# Nanobody substitutions at a helix and loop surface of Kribbella RidA

The nanobody covers a surface of the Kribbella enamine deaminase RidA (YjgF/YER057c/UK114 family) made up of one helix, the loop leading into it, and part of a second helix with the loop that follows. All structures and binding outcomes described here come from computation, with none measured by experiment.

Target sequence: MTIERSNPEGLHATPGYHHVTRVQADTLVYLAGQCPLQPSGELAPGGLEGQTAQVITNILTALESAGATPDQVVRTVIYVASSDRSDLSAVWDQVNASPIAAAFTTASTLLGVAQLGFPGQLVEIDVTAAL

Starting nanobody (VHH, 125 residues): QVQLVESGGGVVQPGRSLRLSCAASGSISSIDIIGWYRQAPGKQRELVASILIATGRTNYADSVKGRFTISRDNSKNTMYLQMNSLKPEDTAVYYCYAIDLGYRGTKYTQPEVYWGQGTQVTVSS

In silico complex, binder last:
Amino acid sequence: MTIERSNPEGLHATPGYHHVTRVQADTLVYLAGQCPLQPSGELAPGGLEGQTAQVITNILTALESAGATPDQVVRTVIYVASSDRSDLSAVWDQVNASPIAAAFTTASTLLGVAQLGFPGQLVEIDVTAAL
Amino acid sequence: QVQLVESGGGVVQPGRSLRLSCAASGSISSIDIIGWYRQAPGKQRELVASILIATGRTNYADSVKGRFTISRDNSKNTMYLQMNSLKPEDTAVYYCYAIDLGYRGTKYTQPEVYWGQGTQVTVSS
């Protein structure tokens, strides 16, 4: 298995992710979009920051169950239910200061969206890993 | 374990102010987020205000922006909610809460949420 992360010279500097992630692997692991729900099914309290923390923990749980680690993540998409760009930056900073920071060195997308699927949901993260 | 004790609730007329306090004790060094939720009768519990301790970043519900201010006094392990220009729709039980995000150090755990017992705020003429 090889995972190569690169930033070609013709593309802008990034805040930690790589423009290109090239993968040669036997197995792809797709996580469902990870939502800020506690194991009970209740929405995590604490607004955007508390919800982001629950999503981080849920990603770790799901990756562990598949035998993957954050440095084996090859694609992320971050959805933030907000029209305020500072909320997007806050989520980006939080994931990059967390134990899953290695996952966000890969090809990554950060979006503000109007709504997410669960009532009160402010954040959702898609993760794909390779083994 | 973290214990949270609210105080400062009461009955006030519209347009008046209240200041709620939340005293924290126990293993409080592990707490990452502190704040206030409220629950009106027959409604779901909703976020009022929060602080991320590491950065001081605050969040407010739209319905309280400009009227409520969250703050804390680290020397007393106490958080405050200053509630100005109170309206009848602010009537609720107010809960102090704290969150340990669960990923300090090398091991991950579920985020842990601690709740106070609540203090009643009633805004009526």

Residues are numbered sequentially along each chain, without an antibody numbering scheme. On the target, the first loop presents Pro39, Pro45 and Gly46. The helix after it exposes Glu49, Ala53, Gln54, Thr57 and Leu60. The second helix supplies Asp87 and Ala90, with Ser98 and Pro99 in the loop beyond.

The starting nanobody meets this surface with all three CDRs and with framework residues Tyr37 and Trp115. Each mutant carries one substitution in the nanobody and is compared with the reference, meaning the best design up to that point. The starting nanobody is the first reference.

## CDR3 across the helix and flanking loops

The CDR3 substitution p.Tyr103Gly is disfavored by the calculation. In the reference, Tyr103 rests against the target's Ser98 and Pro99. The mutant cannot be placed on the target with confidence, so its contacts are unknown. Aromatic rings stack well on proline, and glycine both removes the ring and loosens the backbone. Either effect could account for the result.

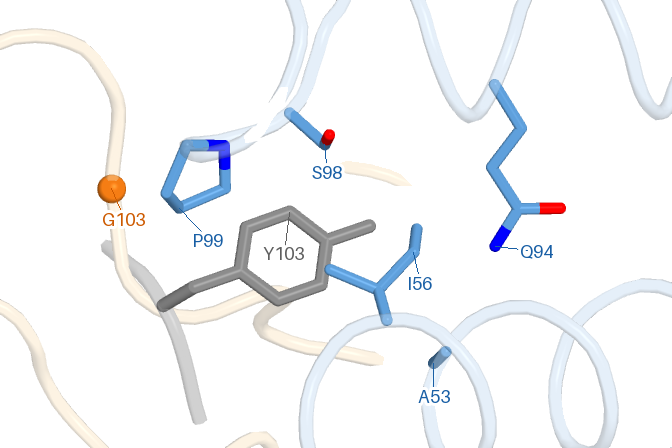
The p.Tyr103Gly substitution near target Ile56, Ser98 and Pro99, with the old side chain in gray, the new residue in orange and target residues in blue. Here and below, any dashes link polar atoms that lie close in one sampled model; only those that persist from model to model count as bonds in the text.

With p.Pro111Leu, also in CDR3, predicted binding is weaker. The original proline lies against Gln54 and Thr57 on the target helix, whereas the leucine mutant yields no reliable model of the complex. Proline offers a compact nonpolar surface and restricts the backbone. Leucine is longer and more flexible, so it may fit less well against the helix or leave CDR3 less firmly shaped.

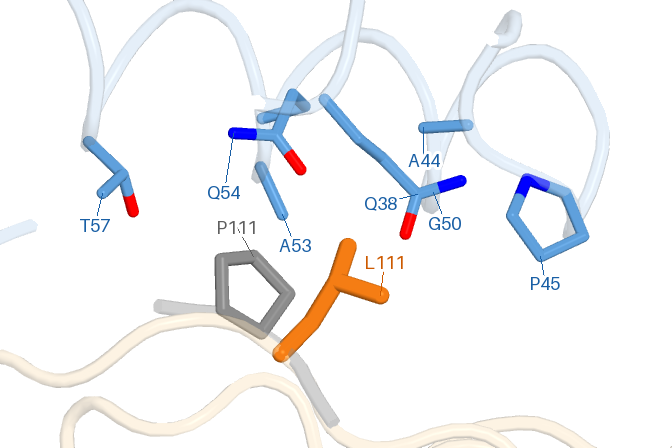
Position 111 in p.Pro111Leu, shown with target residues including Ala53, Gln54 and Thr57.

The p.Gln110Asn mutant ranks lower than the reference. Gln110 of CDR3 touches the target's Pro39 and forms a hydrogen bond with its Gln54, linking the first loop and the helix. The mutant's binding mode is uncertain. Asparagine keeps the amide but is one methylene shorter, which suggests that the side chain needs its full reach to serve both partners.

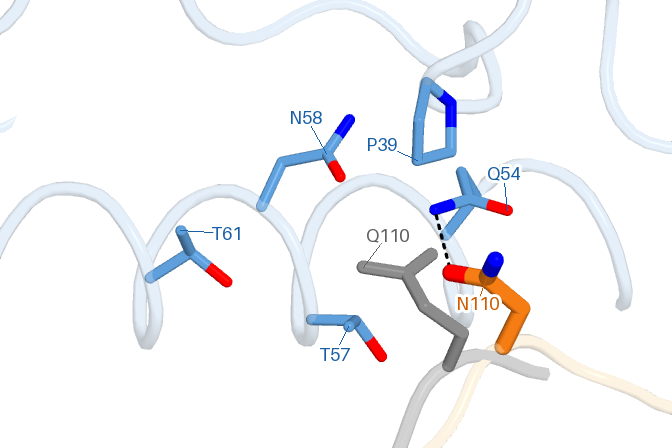
The p.Gln110Asn substitution beside target Pro39, Gln54 and Thr57.

Predicted binding is reduced by p.Val113Ile. Val113, near the end of CDR3, sits against the target's Pro45, and no dependable placement emerges for the mutant. Isoleucine preserves the branched, nonpolar character of valine while adding one carbon. Space may be limited here, since the nanobody's Tyr37, Ile99 and Trp115 also gather around Pro45.

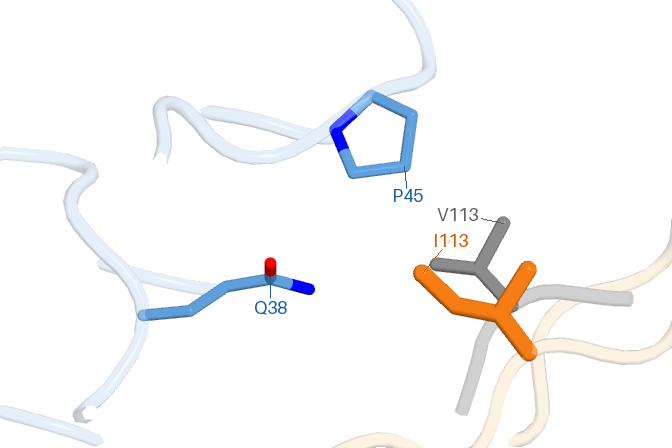
Position 113 in p.Val113Ile, with target Gln38 and Pro45.

The calculation disfavors p.Pro111Ile. The contacts that proline makes with target Gln54 and Thr57 have no counterpart to inspect, because the mutant complex is too uncertain to interpret. Isoleucine branches closer to the backbone than leucine does, yet both rank below proline. Nonpolar character alone therefore seems insufficient, and the ring's compactness or rigidity probably matters.

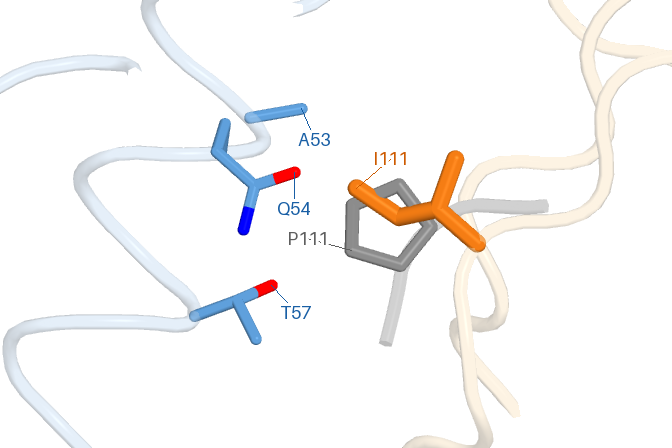
The p.Pro111Ile substitution next to target Ala53, Gln54 and Thr57.

For p.Ile99Val, predicted binding is weaker. Ile99 of CDR3 contacts the target's Pro45 in the reference, but the valine mutant does not settle into a well-defined complex. Removing one carbon could leave a gap against the proline ring. Together with p.Val113Ile, this suggests that the side chains around Pro45 are sensitive to small changes in volume. None of these substitutions is kept.

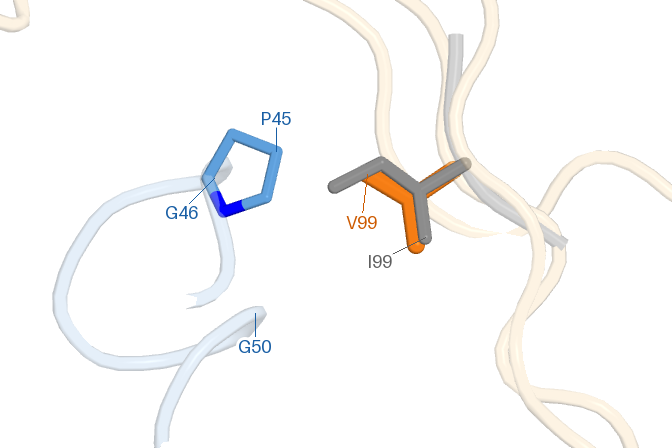
Position 99 in p.Ile99Val, with target Pro45, Gly46 and Gly50.

## CDR1 and CDR2 around target Glu49

The CDR1 substitution p.Ile33Leu is favored by the calculation. Isoleucine touches only Glu49 on the target, while leucine keeps that contact and also reaches Gly46. The two side chains have the same composition, but leucine branches one carbon farther from the backbone. That shape probably lets it lie closer to the target where glycine leaves the main chain exposed. This mutant becomes the reference, and Leu33 is carried forward.

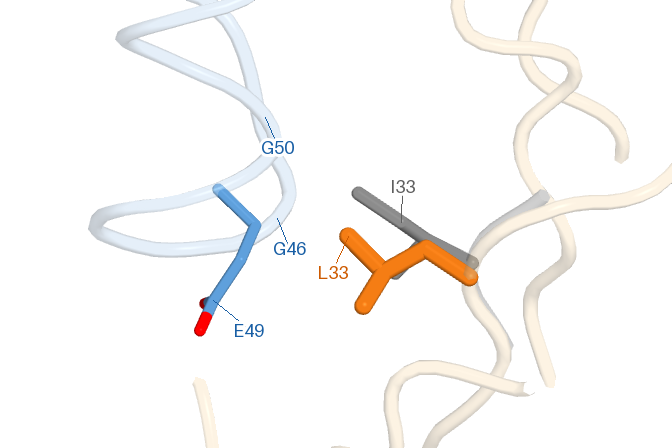
The p.Ile33Leu substitution beside target Gly46, Glu49 and Gly50.

Predicted binding is much weaker with p.Arg57Asn in CDR2. The nanobody's Arg57 forms salt bridges with target Glu49 and Asp87, which lie on different helices, and also rests on Ala90. The calculation finds no convincing arrangement for the mutant. Asparagine is short and neutral, so it probably can neither span the two carboxylates nor offset their charge.

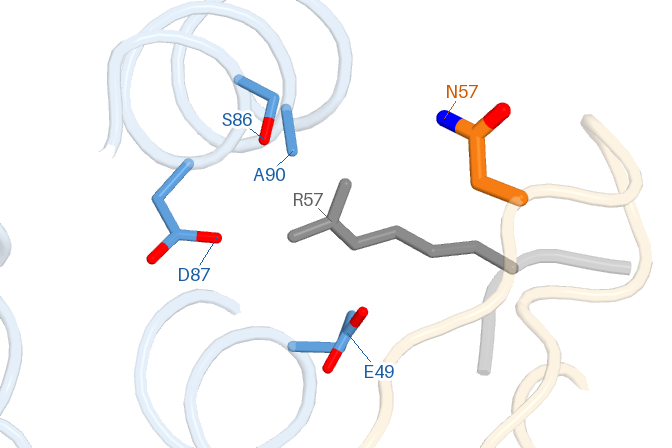
Position 57 of the nanobody in p.Arg57Asn, with target Glu49, Ser86, Asp87 and Ala90.

The p.Leu52Glu mutant, also altered in CDR2, ranks lower. Leu52 has no consistent contact with the target in the reference. The new glutamate does touch the target's Glu49, but this brings two negative charges together. The nanobody also loses the salt bridge from Arg57 to Glu49, the hydrogen bond from Asn59 to Glu49, and a more distant hydrogen bond from Tyr108 to target Thr61. Repulsion plausibly disturbs the polar network around Glu49, showing how a position with little direct contact can still be constrained by nearby charge.

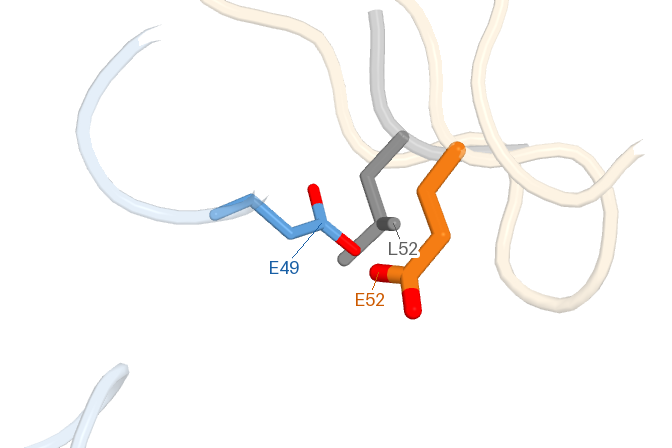
The p.Leu52Glu substitution next to target Glu49.

The calculation strongly disfavors p.Arg57His. In place of the reference arrangement, with arginine bridging target Glu49 and Asp87 and lying on Ala90, there is no trustworthy model. Histidine can donate hydrogen bonds, but it is shorter than arginine and mostly uncharged at neutral pH. The histidine and asparagine results both point to a need for length and positive charge, though they do not separate the two. The reference remains the p.Ile33Leu design.

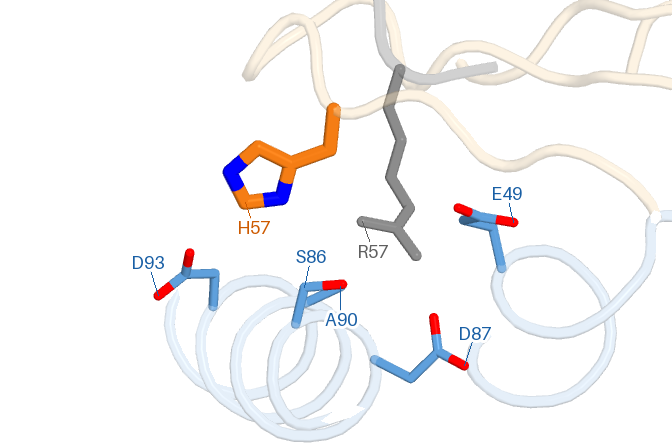
The p.Arg57His substitution among target residues including Glu49, Asp87 and Ala90.

## CDR3 between target Pro39, Pro45 and the helix

With p.Gln110Tyr, predicted binding is sharply reduced. Glutamine fits against the target's Pro39 while hydrogen bonding to Gln54, and the tyrosine mutant has no clearly determined position on the target. Although a tyrosine could in principle stack on proline, its rigid ring may be too bulky for this site, and its hydroxyl is unlikely to fall where the amide did.

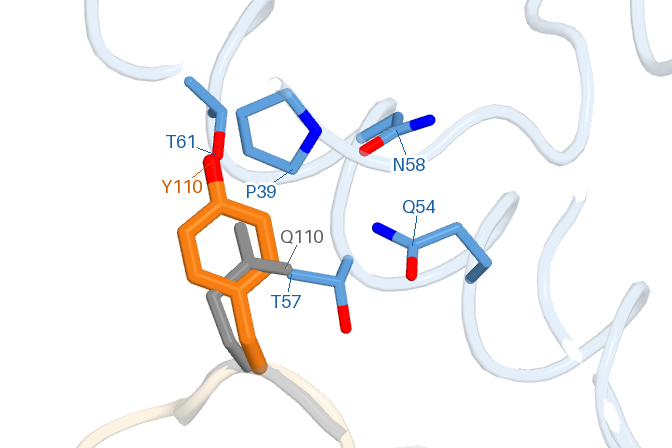
Position 110 in p.Gln110Tyr, with target Pro39, Gln54, Thr57 and neighboring residues.

Made in the Leu33 background, p.Pro111Leu ranks lower than the reference. This time the mutant's contacts can be examined. Pro111 lies against target Ala53, Gln54 and Thr57 in the reference, whereas leucine retains only Gln54. The larger side chain thus touches less of the helix, supporting the inference that proline's compact shape suits this surface. Proline is retained.

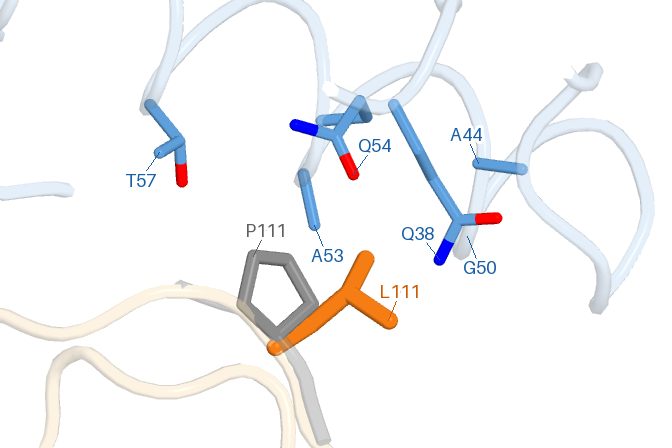
The p.Pro111Leu substitution in the Leu33 background, with target residues including Ala53, Gln54 and Thr57.

Predicted binding is improved by p.Val113Thr. Threonine contacts the target's Pro45 just as valine does, and elsewhere the hydrogen bond from nanobody Tyr108 to target Thr61 is lost. These contacts do not explain the gain. Threonine is close to valine in size, with a hydroxyl replacing one methyl group. Given the earlier isoleucine result, the position may prefer a small branched side chain without needing it to be wholly nonpolar. The design with Leu33 and Thr113 becomes the reference.

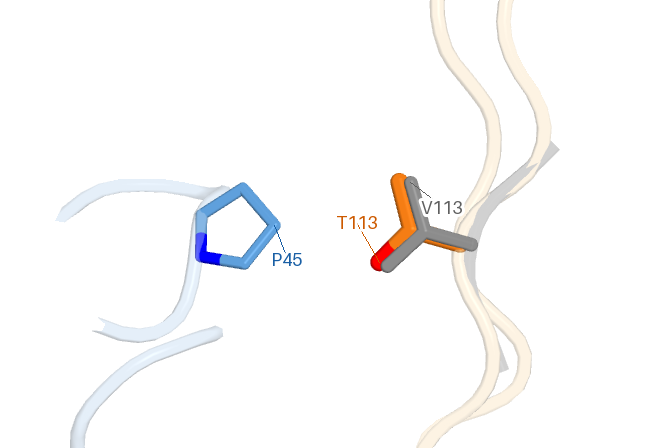
Position 113 in p.Val113Thr, beside target Pro45.

The p.Gln110Glu mutant ranks far lower. Glutamate still forms a hydrogen bond with target Gln54, but the contact with Pro39 is gone. Because glutamate and glutamine are nearly identical in shape, the likely cause is the added negative charge or the loss of the amide's hydrogen bond donor. A carboxylate is costly to withdraw from water, and this face of the target already carries acidic residues. Gln110 stays in place.

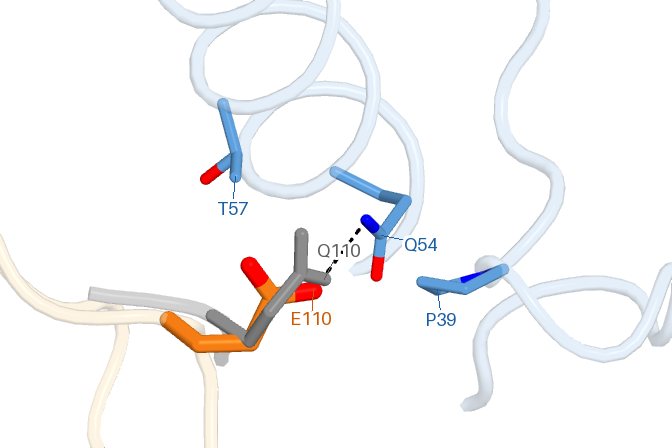
The p.Gln110Glu substitution with target Pro39, Gln54 and Thr57.

For p.Leu101Met in CDR3, predicted binding is stronger. Leucine contacts only Ala53 of the target, while methionine keeps Ala53 and extends to Glu49, one helical turn away. Its unbranched, flexible side chain can probably follow the helix surface and cover the nonpolar stem of the glutamate without introducing a charge. Met101 is carried forward with Leu33 and Thr113.

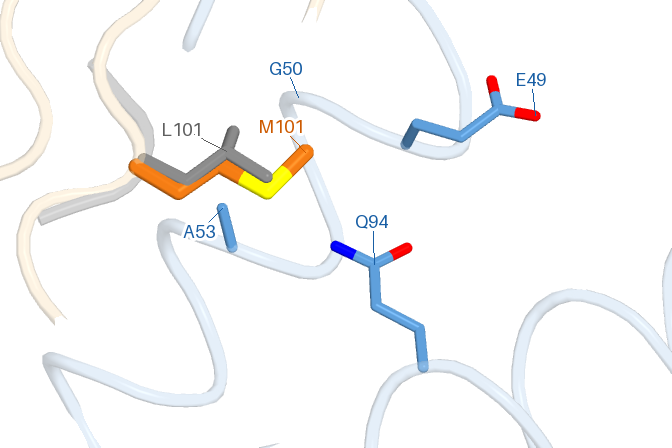
Position 101 in p.Leu101Met, with target Glu49, Gly50, Ala53 and Gln94.

## The resulting interface

The best design combines p.Ile33Leu, p.Val113Thr and p.Leu101Met. It ranks far higher than the starting nanobody, and its interface is predicted with confidence.

Final sequence: QVQLVESGGGVVQPGRSLRLSCAASGSISSIDLIGWYRQAPGKQRELVASILIATGRTNYADSVKGRFTISRDNSKNTMYLQMNSLKPEDTAVYYCYAIDMGYRGTKYTQPETYWGQGTQVTVSS

In this model, five nanobody residues surround target Glu49. Leu33, Leu52 and Met101 lie against it, Arg57 forms a salt bridge, and Asn59 adds a hydrogen bond. At the first loop, Tyr37 hydrogen bonds to the backbone of target Gly46, which Tyr97 also touches. Tyr103 contacts target Ala53 and Ile56 as well as Ser98 and Pro99, and Tyr108 lies on target Thr57 and Leu60 while hydrogen bonding to Glu64.

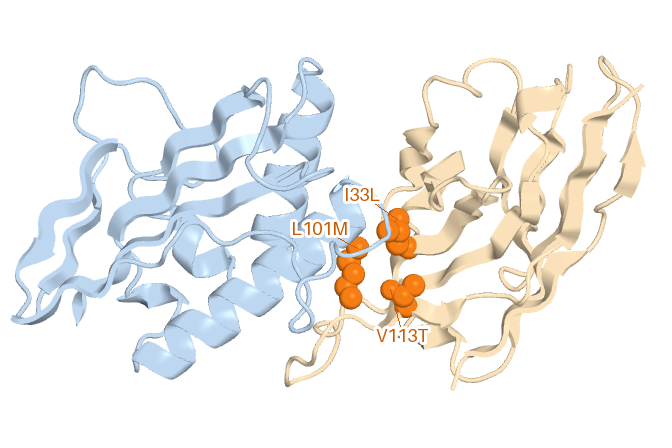
The whole final complex, with the target in pale blue, the nanobody in pale orange and the side chains that differ from the start as orange spheres.

## What the target surface favors

At the acidic pair Glu49 and Asp87, the predictions favor a long, positively charged side chain, supplied by nanobody Arg57. Around it they favor uncharged residues that cover the target from Gly46 to Ala53, namely leucine at nanobody position 33 and methionine at 101. Between target Pro39 and Gln54, the preferred residue is glutamine at 110, whose length and neutral amide none of the tested alternatives replaces.

The remaining preferences mainly concern shape. The calculation favors compact Pro111 against the helix and the aromatic ring of Tyr103 against target Ser98 and Pro99. At target Pro45, it favors isoleucine at nanobody position 99 and a small branched residue at 113, with threonine ranking highest of those tried.

The predictions argue against negative charge at nanobody positions 52 and 110, shorter neutral residues at 57, and a shortened or aromatic side chain at 110. They also disfavor added bulk at 111 or 113 and trimming the side chains at 99 or 103. Overall, they favor conservative changes in shape that leave the contacts of Arg57 and Gln110 intact.